A minibinder against a bacterial pyridoxamine 5'-phosphate oxidase N-terminal domain-containing protein

The binder covers a short helix on the target, together with the loops and strands around it. The target is a bacterial pyridoxamine 5'-phosphate oxidase N-terminal domain-containing protein, and the binder is a 92-residue helical minibinder. Every structure and binding outcome here is a computational prediction, not a measurement.

Target sequence: MRLKKPLERLFERERVCRVATAGLRGMPHLVPVCQVVAEGKIYFASGNDGRKALNLAANPRIAVTIDLYSDDWTHVKGVMVQGRARLHASGPRFRKIRALLYRKYPQYPREAALDESDSVVVEVTPTRVFTWGLGEPP

Starting binder sequence: GLKERIRAAFQEQLKLIEMVIPAYKRRKRKKGQGGGVDEEARELALEAIQLAGIYLLKEFFPDLSEKKKEEIIEKILKAKSAEEVLAILLSV

Here is the predicted structure of the unmutated complex.
């Protein structure tokens, strides 16, 4: 499935989301990432590390969340997306998403350049979406 | 049939692991942190292969009892190669 437009705008507007992957024996791995959205899918760079990318190479199940906290608890909002990951280490999809990441985060090319030889872009296709404070009123 | 689908799914995961591991090694060497990276990468690859096996066990055999799944998972965790993990899956 694809994210609905309001959720695409939320993920594009927000600077960070949190991603959860499953490791050996089901051990969760949960970290913040810098995300972009394209074609109703969520993308982020894995940072060429071991744990996040290897978890997803072996088990493509991923959860992604954004929370919008407020001290007025009637205004707390958020989204949790469950999905499947696809990994891109090179090619047109990698380069397109790199360009989007570089536009949203000018820090990337200066501080954490994404090269096709040593970086991985993660593509999240949503399968289930749960929201709070963002859905239609009853 | 089922065995062919399991084999194909496992090979797909192996291709992804084979993509991620060399990228990891190249980045470590680029940063001057390449000492011991070949041994580290081999350990990480084996862990990922085992995780892939566990994932496919649950995907292809969701109706196994928890006790039976634990038995097979322990076999997978003792496997030392991709071939051993695949053999375990094909024998379920």
């Amino acid at each position: 499935m694809r994210l609905k437009k309001p959720l695409e705008r939320l993920f594009e507007r927000e600077r960070v989301c949190r991603v959860a992957t499953a490791g050996l024996r089901g051990m969760p791995h949960l970290v913040p990432v810098c995300q972009v959205v394209a074609e109703g899918k969520i993308y982020f760079a894995s940072g060429n590390d071991g744990r996040k990318a290897l978890n997803l190479a072996a088990n493509p199940r991923i959860a992604v969340t954004i929370d919008l906290y407020s001290d007025d608890w009637t205004h707390v909002k958020g989204v949790m997306v469950q999905g499947r990951a696809r990994l891109h280490a090179s090619g047109p999809r990698f380069r397109k998403i790199r360009a989007l990441l570089y536009r949203k985060y000018p820090q990337y090319p200066r501080e954490a350049a994404l090269d096709e030889s040593d970086s991985v872009v993660v593509e999240v296709t949503p399968t289930r979406v749960f929201t709070w404070g963002l859905g239609e009123p009853p | 049939g089922l065995k062919e689908r399991i084999r194909a799914a496992f090979q797909e995961q192996l291709k992804l692991i084979e993509m991620v591991i060399p990228a990891y090694k190249r980045r470590k060497r680029k940063k001057g942190q390449g000492g011991g990276v070949d041994e580290e990468a081999r350990e990480l690859a084996l862990e990922a292969i085992q995780l892939a096996g566990i994932y496919l066990l649950k995907e292809f055999f969701p109706d196994l009892s928890e006790k039976k799944k634990e038995e097979i998972i322990e076999k997978i965790l003792k496997a030392k190669s991709a071939e051993e993990v695949l053999a375990i899956l094909l024998s379920v």

Each mutant makes one replacement in the running best, initially the starting binder, and is compared with it.

R27Y replaces the binder's Arg27, in helix 1, which forms a salt bridge with the target's Asp118 and hydrogen bonds to Asn48 and the Ala113 backbone. The R27Y form is predicted to grip the target about as tightly, and is not kept. Tyrosine lies against the target's Gly47 and Asn48, bonding to the Asn48 backbone, while the binder's Arg26 picks up a salt bridge with Asp118. These gains may offset the losses.

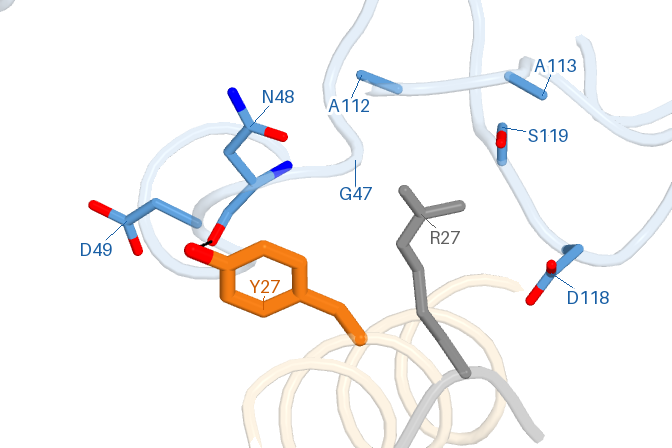
R27Y near the target's Asn48 and Asp118, with the old side chain gray, the new one orange and target residues blue. Throughout, dashed lines are the polar contacts of just the one model drawn; the description keeps to bonds found in a majority of the models.

K30G removes a helix 1 lysine that forms salt bridges with the target's Asp115 and Asp118. Carrying K30G, the binder is probably much weaker than the running best, which stands. No reliable bound arrangement emerges. Glycine offers this acidic loop no charge and may also loosen the binder's helix.

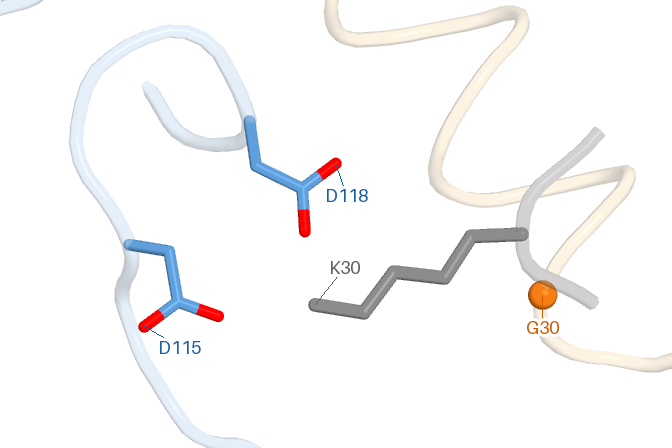
K30G beside the target's Asp115 and Asp118.

A52Y enlarges the binder's Ala52, in helix 2, which rests on the target's Ala58. The A52Y variant is predicted to bind far less strongly and is dropped. The binder cannot be placed with confidence, plausibly because a ring does not fit where the two helices approach so closely.

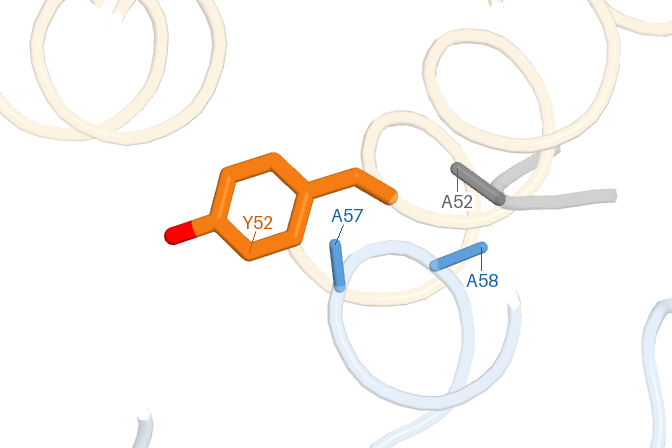
A52Y beside the target's Ala57 and Ala58.

Q13R changes the binder's Gln13, in helix 1, which hydrogen bonds to the backbone of the target's Ala58. The Q13R form is predicted to grip much more tightly and becomes the running best. Arginine bonds to the target's backbone at Leu56 and Ala57 and lies against Ala58 and Pro60, while the binder's Ile17 now reaches Ala57. The end of a helix exposes carbonyl oxygens, which likely suit a long, positively charged hydrogen bond donor.

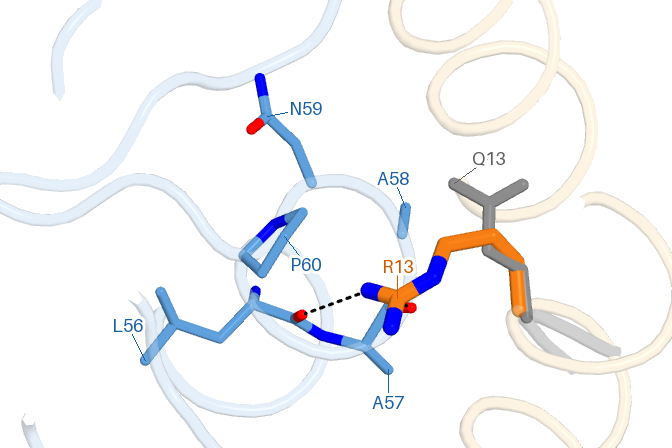
Q13R with target residues Leu56 to Pro60.

A23V adds bulk at the binder's Ala23, in helix 1, which touches the target's Asp118. Carrying A23V, the binder probably has much the same affinity as the running best, so alanine stays. Valine also reaches the target's Ser119 and Val120. The binder's Glu59 gains a salt bridge to Arg84, but its Lys30 loses the one to Asp115, so the changes may cancel.

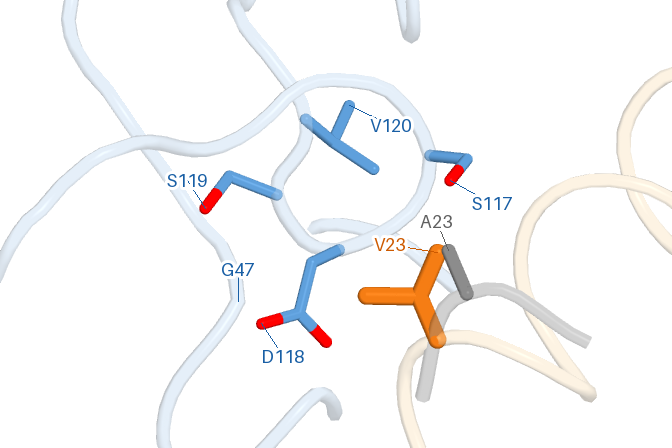
A23V with the target's Asp118, Ser119 and Val120.

R13I replaces the binder's Arg13, with its bonds to the target's Leu56 and Ala57 backbone and its packing on Ala58 and Pro60. The R13I variant is expected to bind far less strongly, and arginine is retained. Isoleucine touches only Ala58, and the binder's Ile17 leaves Ala57. A hydrocarbon side chain cannot donate hydrogen bonds to the helix end, which likely explains the loss.

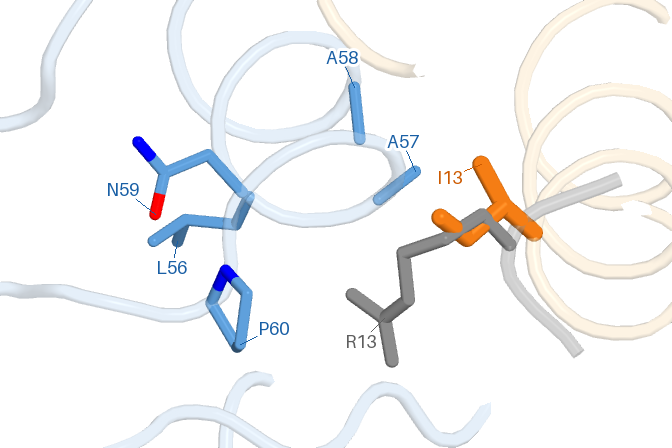
R13I with target residues Leu56 to Pro60.

Y55S shortens the binder's Tyr55, in helix 2, which lies across the target's Asn59, Pro60 and Arg61 and hydrogen bonds to Arg84. The Y55S form is predicted to grip less tightly and is set aside. Serine touches only Asn59. The binder's Arg13 trades its Ala57 bond for one to Ala58, leaves Pro60 and nears the like-charged Arg84, and Ile17 loses Ala57. A small polar side chain may cover this patch poorly.

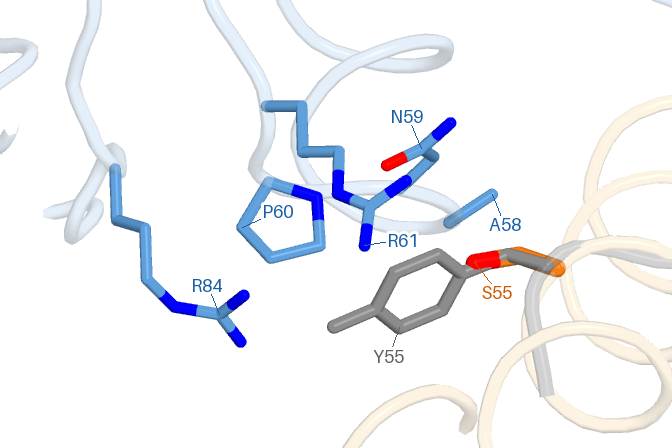
Y55S with the target's Asn59, Pro60, Arg61 and Arg84.

K31N alters the binder's Lys31, in helix 1, which only grazes the target's Asn48. Carrying K31N, the binder is probably no different in affinity from the running best, and lysine stays. Asparagine makes no lasting contact with the target, but there seems to be little to lose at this edge.

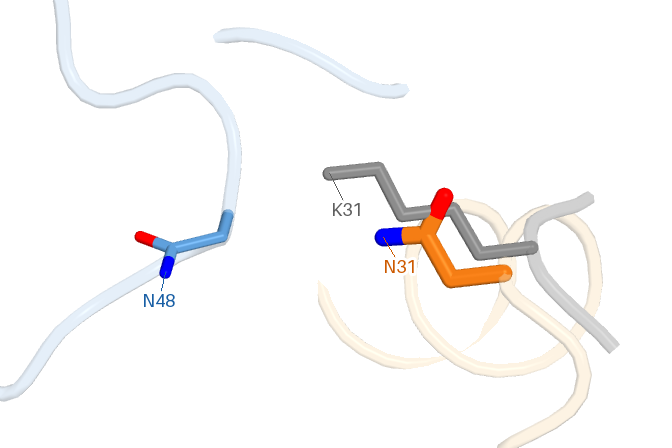
K31N near the target's Asn48.

Y55K puts a positive charge in place of the binder's Tyr55, which contacts the target's Asn59, Pro60, Arg61 and Arg84. The Y55K variant probably binds far less strongly and is discarded. Lysine touches only Asn59, the binder's Glu59 loses its salt bridge to Arg61, and Ile17 loses Ala57. Repulsion from the two target arginines could explain why lysine costs more than serine.

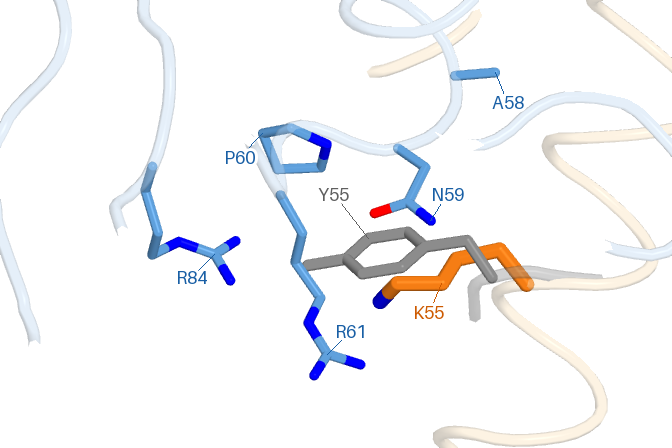
Y55K with the target's Asn59, Pro60, Arg61 and Arg84.

I21G removes the side chain of the binder's Ile21, in helix 1, which leans on the target's Leu54. The I21G form is predicted to grip much less tightly, so isoleucine stays. Glycine makes no stable contact, and further along the helix Ala23, Arg27 and Lys30 lose contacts with the target's Asp118, Gly47 and Asp115, respectively. Despite gains at the binder's Ile17 and Glu59, this spread of losses suggests that glycine unsettles the helix itself.

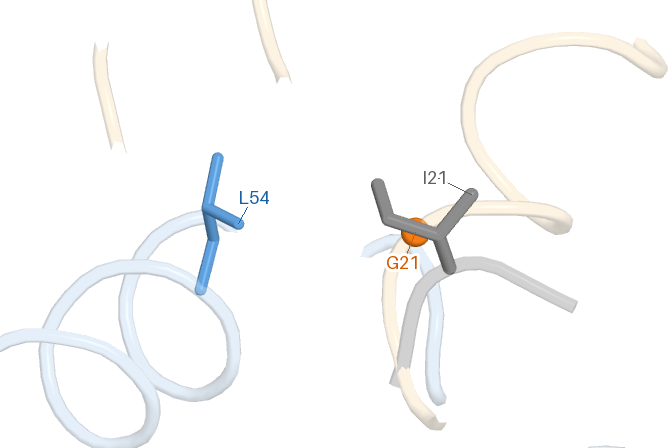
I21G beside the target's Leu54.

L51N makes a polar residue of the binder's Leu51, in helix 2, which touches the target's Gly23, Leu24, Asn55, Ala58 and Asn59. Carrying L51N, the binder is probably stronger than the running best, and takes its place as Q13R+L51N. Asparagine keeps the Gly23, Leu24 and Ala58 contacts and adds a hydrogen bond to the target's Ala22 backbone. An amide of about leucine's size likely satisfies a backbone group that leucine can only cover.

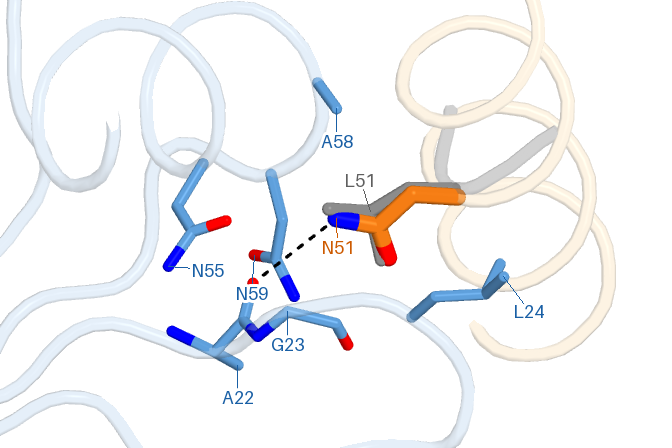
L51N with the target's Ala22, Gly23, Leu24 and Ala58.

A23V is now made in Q13R+L51N, where the binder's Ala23 still touches the target's Asp118. The A23V variant probably binds about as strongly and is not carried forward. Valine again extends to Ser119 and Val120, and the binder's Lys31 gains a bond to the target's Asn48 backbone. There appears to be room for valine, but no clear benefit.

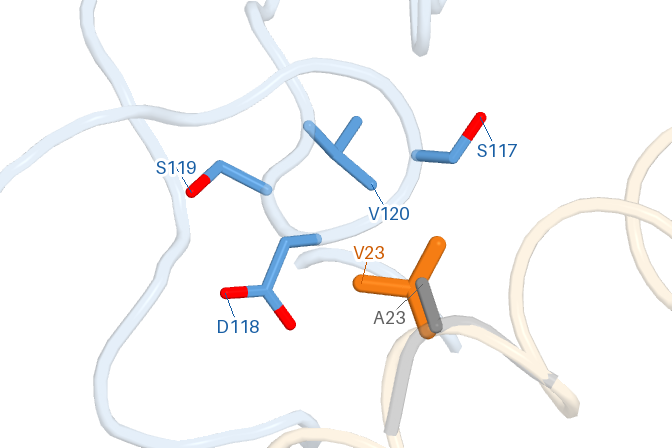
A23V with target residues Ser117 to Val120.

R26Q neutralizes the binder's Arg26, in helix 1, which touches the target's Ser117 and hydrogen bonds to its backbone. The R26Q form is predicted to grip just as tightly, leaving the running best unchanged. Glutamine loses the bond but lies against Ser117 and Asp118. The charge may be dispensable because the binder's Arg27 and Lys30 already face this acidic loop.

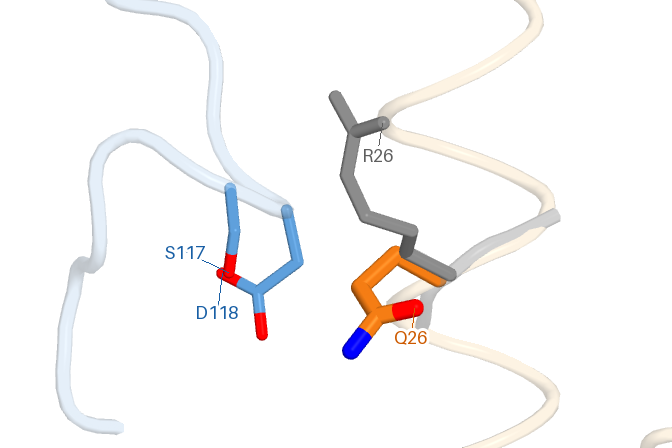
R26Q beside the target's Ser117 and Asp118.

L16A trims the binder's Leu16, in helix 1, which sits against the target's Ala57. Carrying L16A, the binder is probably stronger, and Q13R+L16A+L51N becomes the running best. Alanine still touches Ala57, while the binder's Met19 gains the target's His88 and Ile21 loses Leu54. A smaller side chain may let the helix settle more comfortably, though the contacts do not clearly explain the gain.

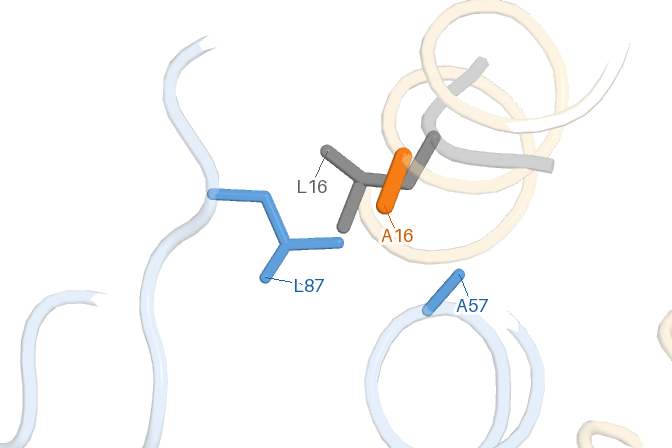
L16A with the target's Ala57 and Leu87.

R13Y puts a ring in place of the binder's Arg13, which bonds to the target's Leu56 and Ala57 backbone and touches Ala58 and Pro60. The R13Y variant is expected to bind far less strongly and is not kept. No dependable model of the complex results. Rigid, uncharged tyrosine presumably cannot engage the carbonyls as arginine does.

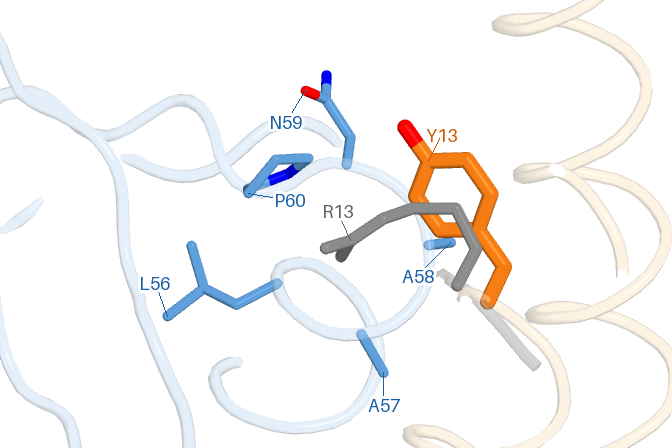
R13Y with target residues Leu56 to Pro60.

Y55V substitutes a compact hydrophobic residue for the binder's Tyr55, which contacts the target's Asn59, Pro60, Arg61 and Arg84. The Y55V form is predicted to grip about as tightly, and tyrosine stays. Valine touches only Asn59. The binder's Arg13 shifts its bonding to Ala58 and nears Arg84, Asn51 loses its Ala22 bond, and Ile21 regains Leu54. The contacts do not explain why valine is tolerated when serine is not. Its nonpolar character may help, but the two are tested in different backgrounds.

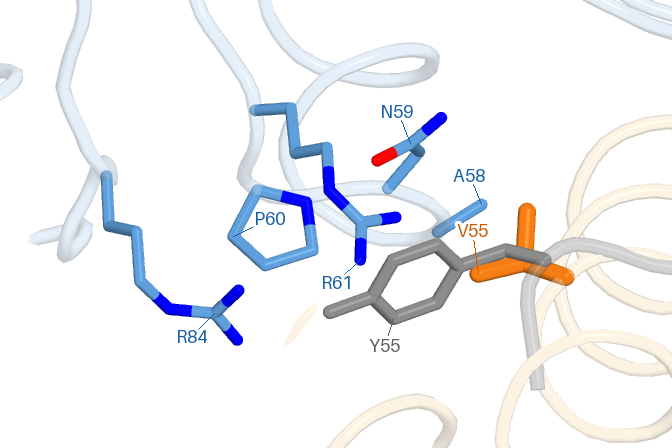
Y55V with the target's Asn59, Pro60, Arg61 and Arg84.

The best design overall is Q13R+L16A+L51N. It has a confidently modelled interface and is predicted to bind far more strongly than the starting binder.

Final binder sequence: GLKERIRAAFQERLKAIEMVIPAYKRRKRKKGQGGGVDEEARELALEAIQNAGIYLLKEFFPDLSEKKKEEIIEKILKAKSAEEVLAILLSV

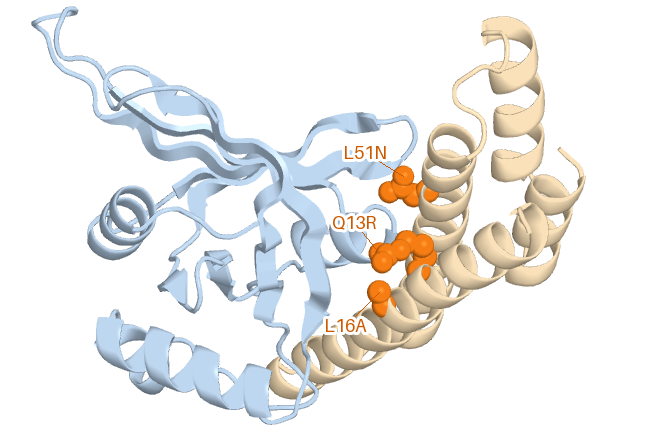
The whole final complex, with the target pale blue, the binder pale orange and the side chains that differ from the start as orange spheres.

The predictions favor a binder that fits closely around the target's short helix and pairs with exposed backbone. At binder position 13 they prefer arginine, which bonds to the helix end, to glutamine, isoleucine or tyrosine. At 51 they prefer asparagine, which reaches the target's Ala22. Alanine suits 16 and 52, opposite the target's Ala57 and Ala58. The binder's Val20, Leu44 and Ala48 supply hydrophobic cover for Leu54, though they are not varied here.

Around this center, the predictions favor keeping Lys30 opposite the target's Asp115 and Asp118, Ile21 within helix 1, and tyrosine or valine at 55. Binder positions 23, 26, 27 and 31 each tolerate the one alternative tried. They argue against glycine at 21 or 30, a large ring at 13 or 52, serine at 55, and especially lysine at 55, close to the target's Arg61 and Arg84.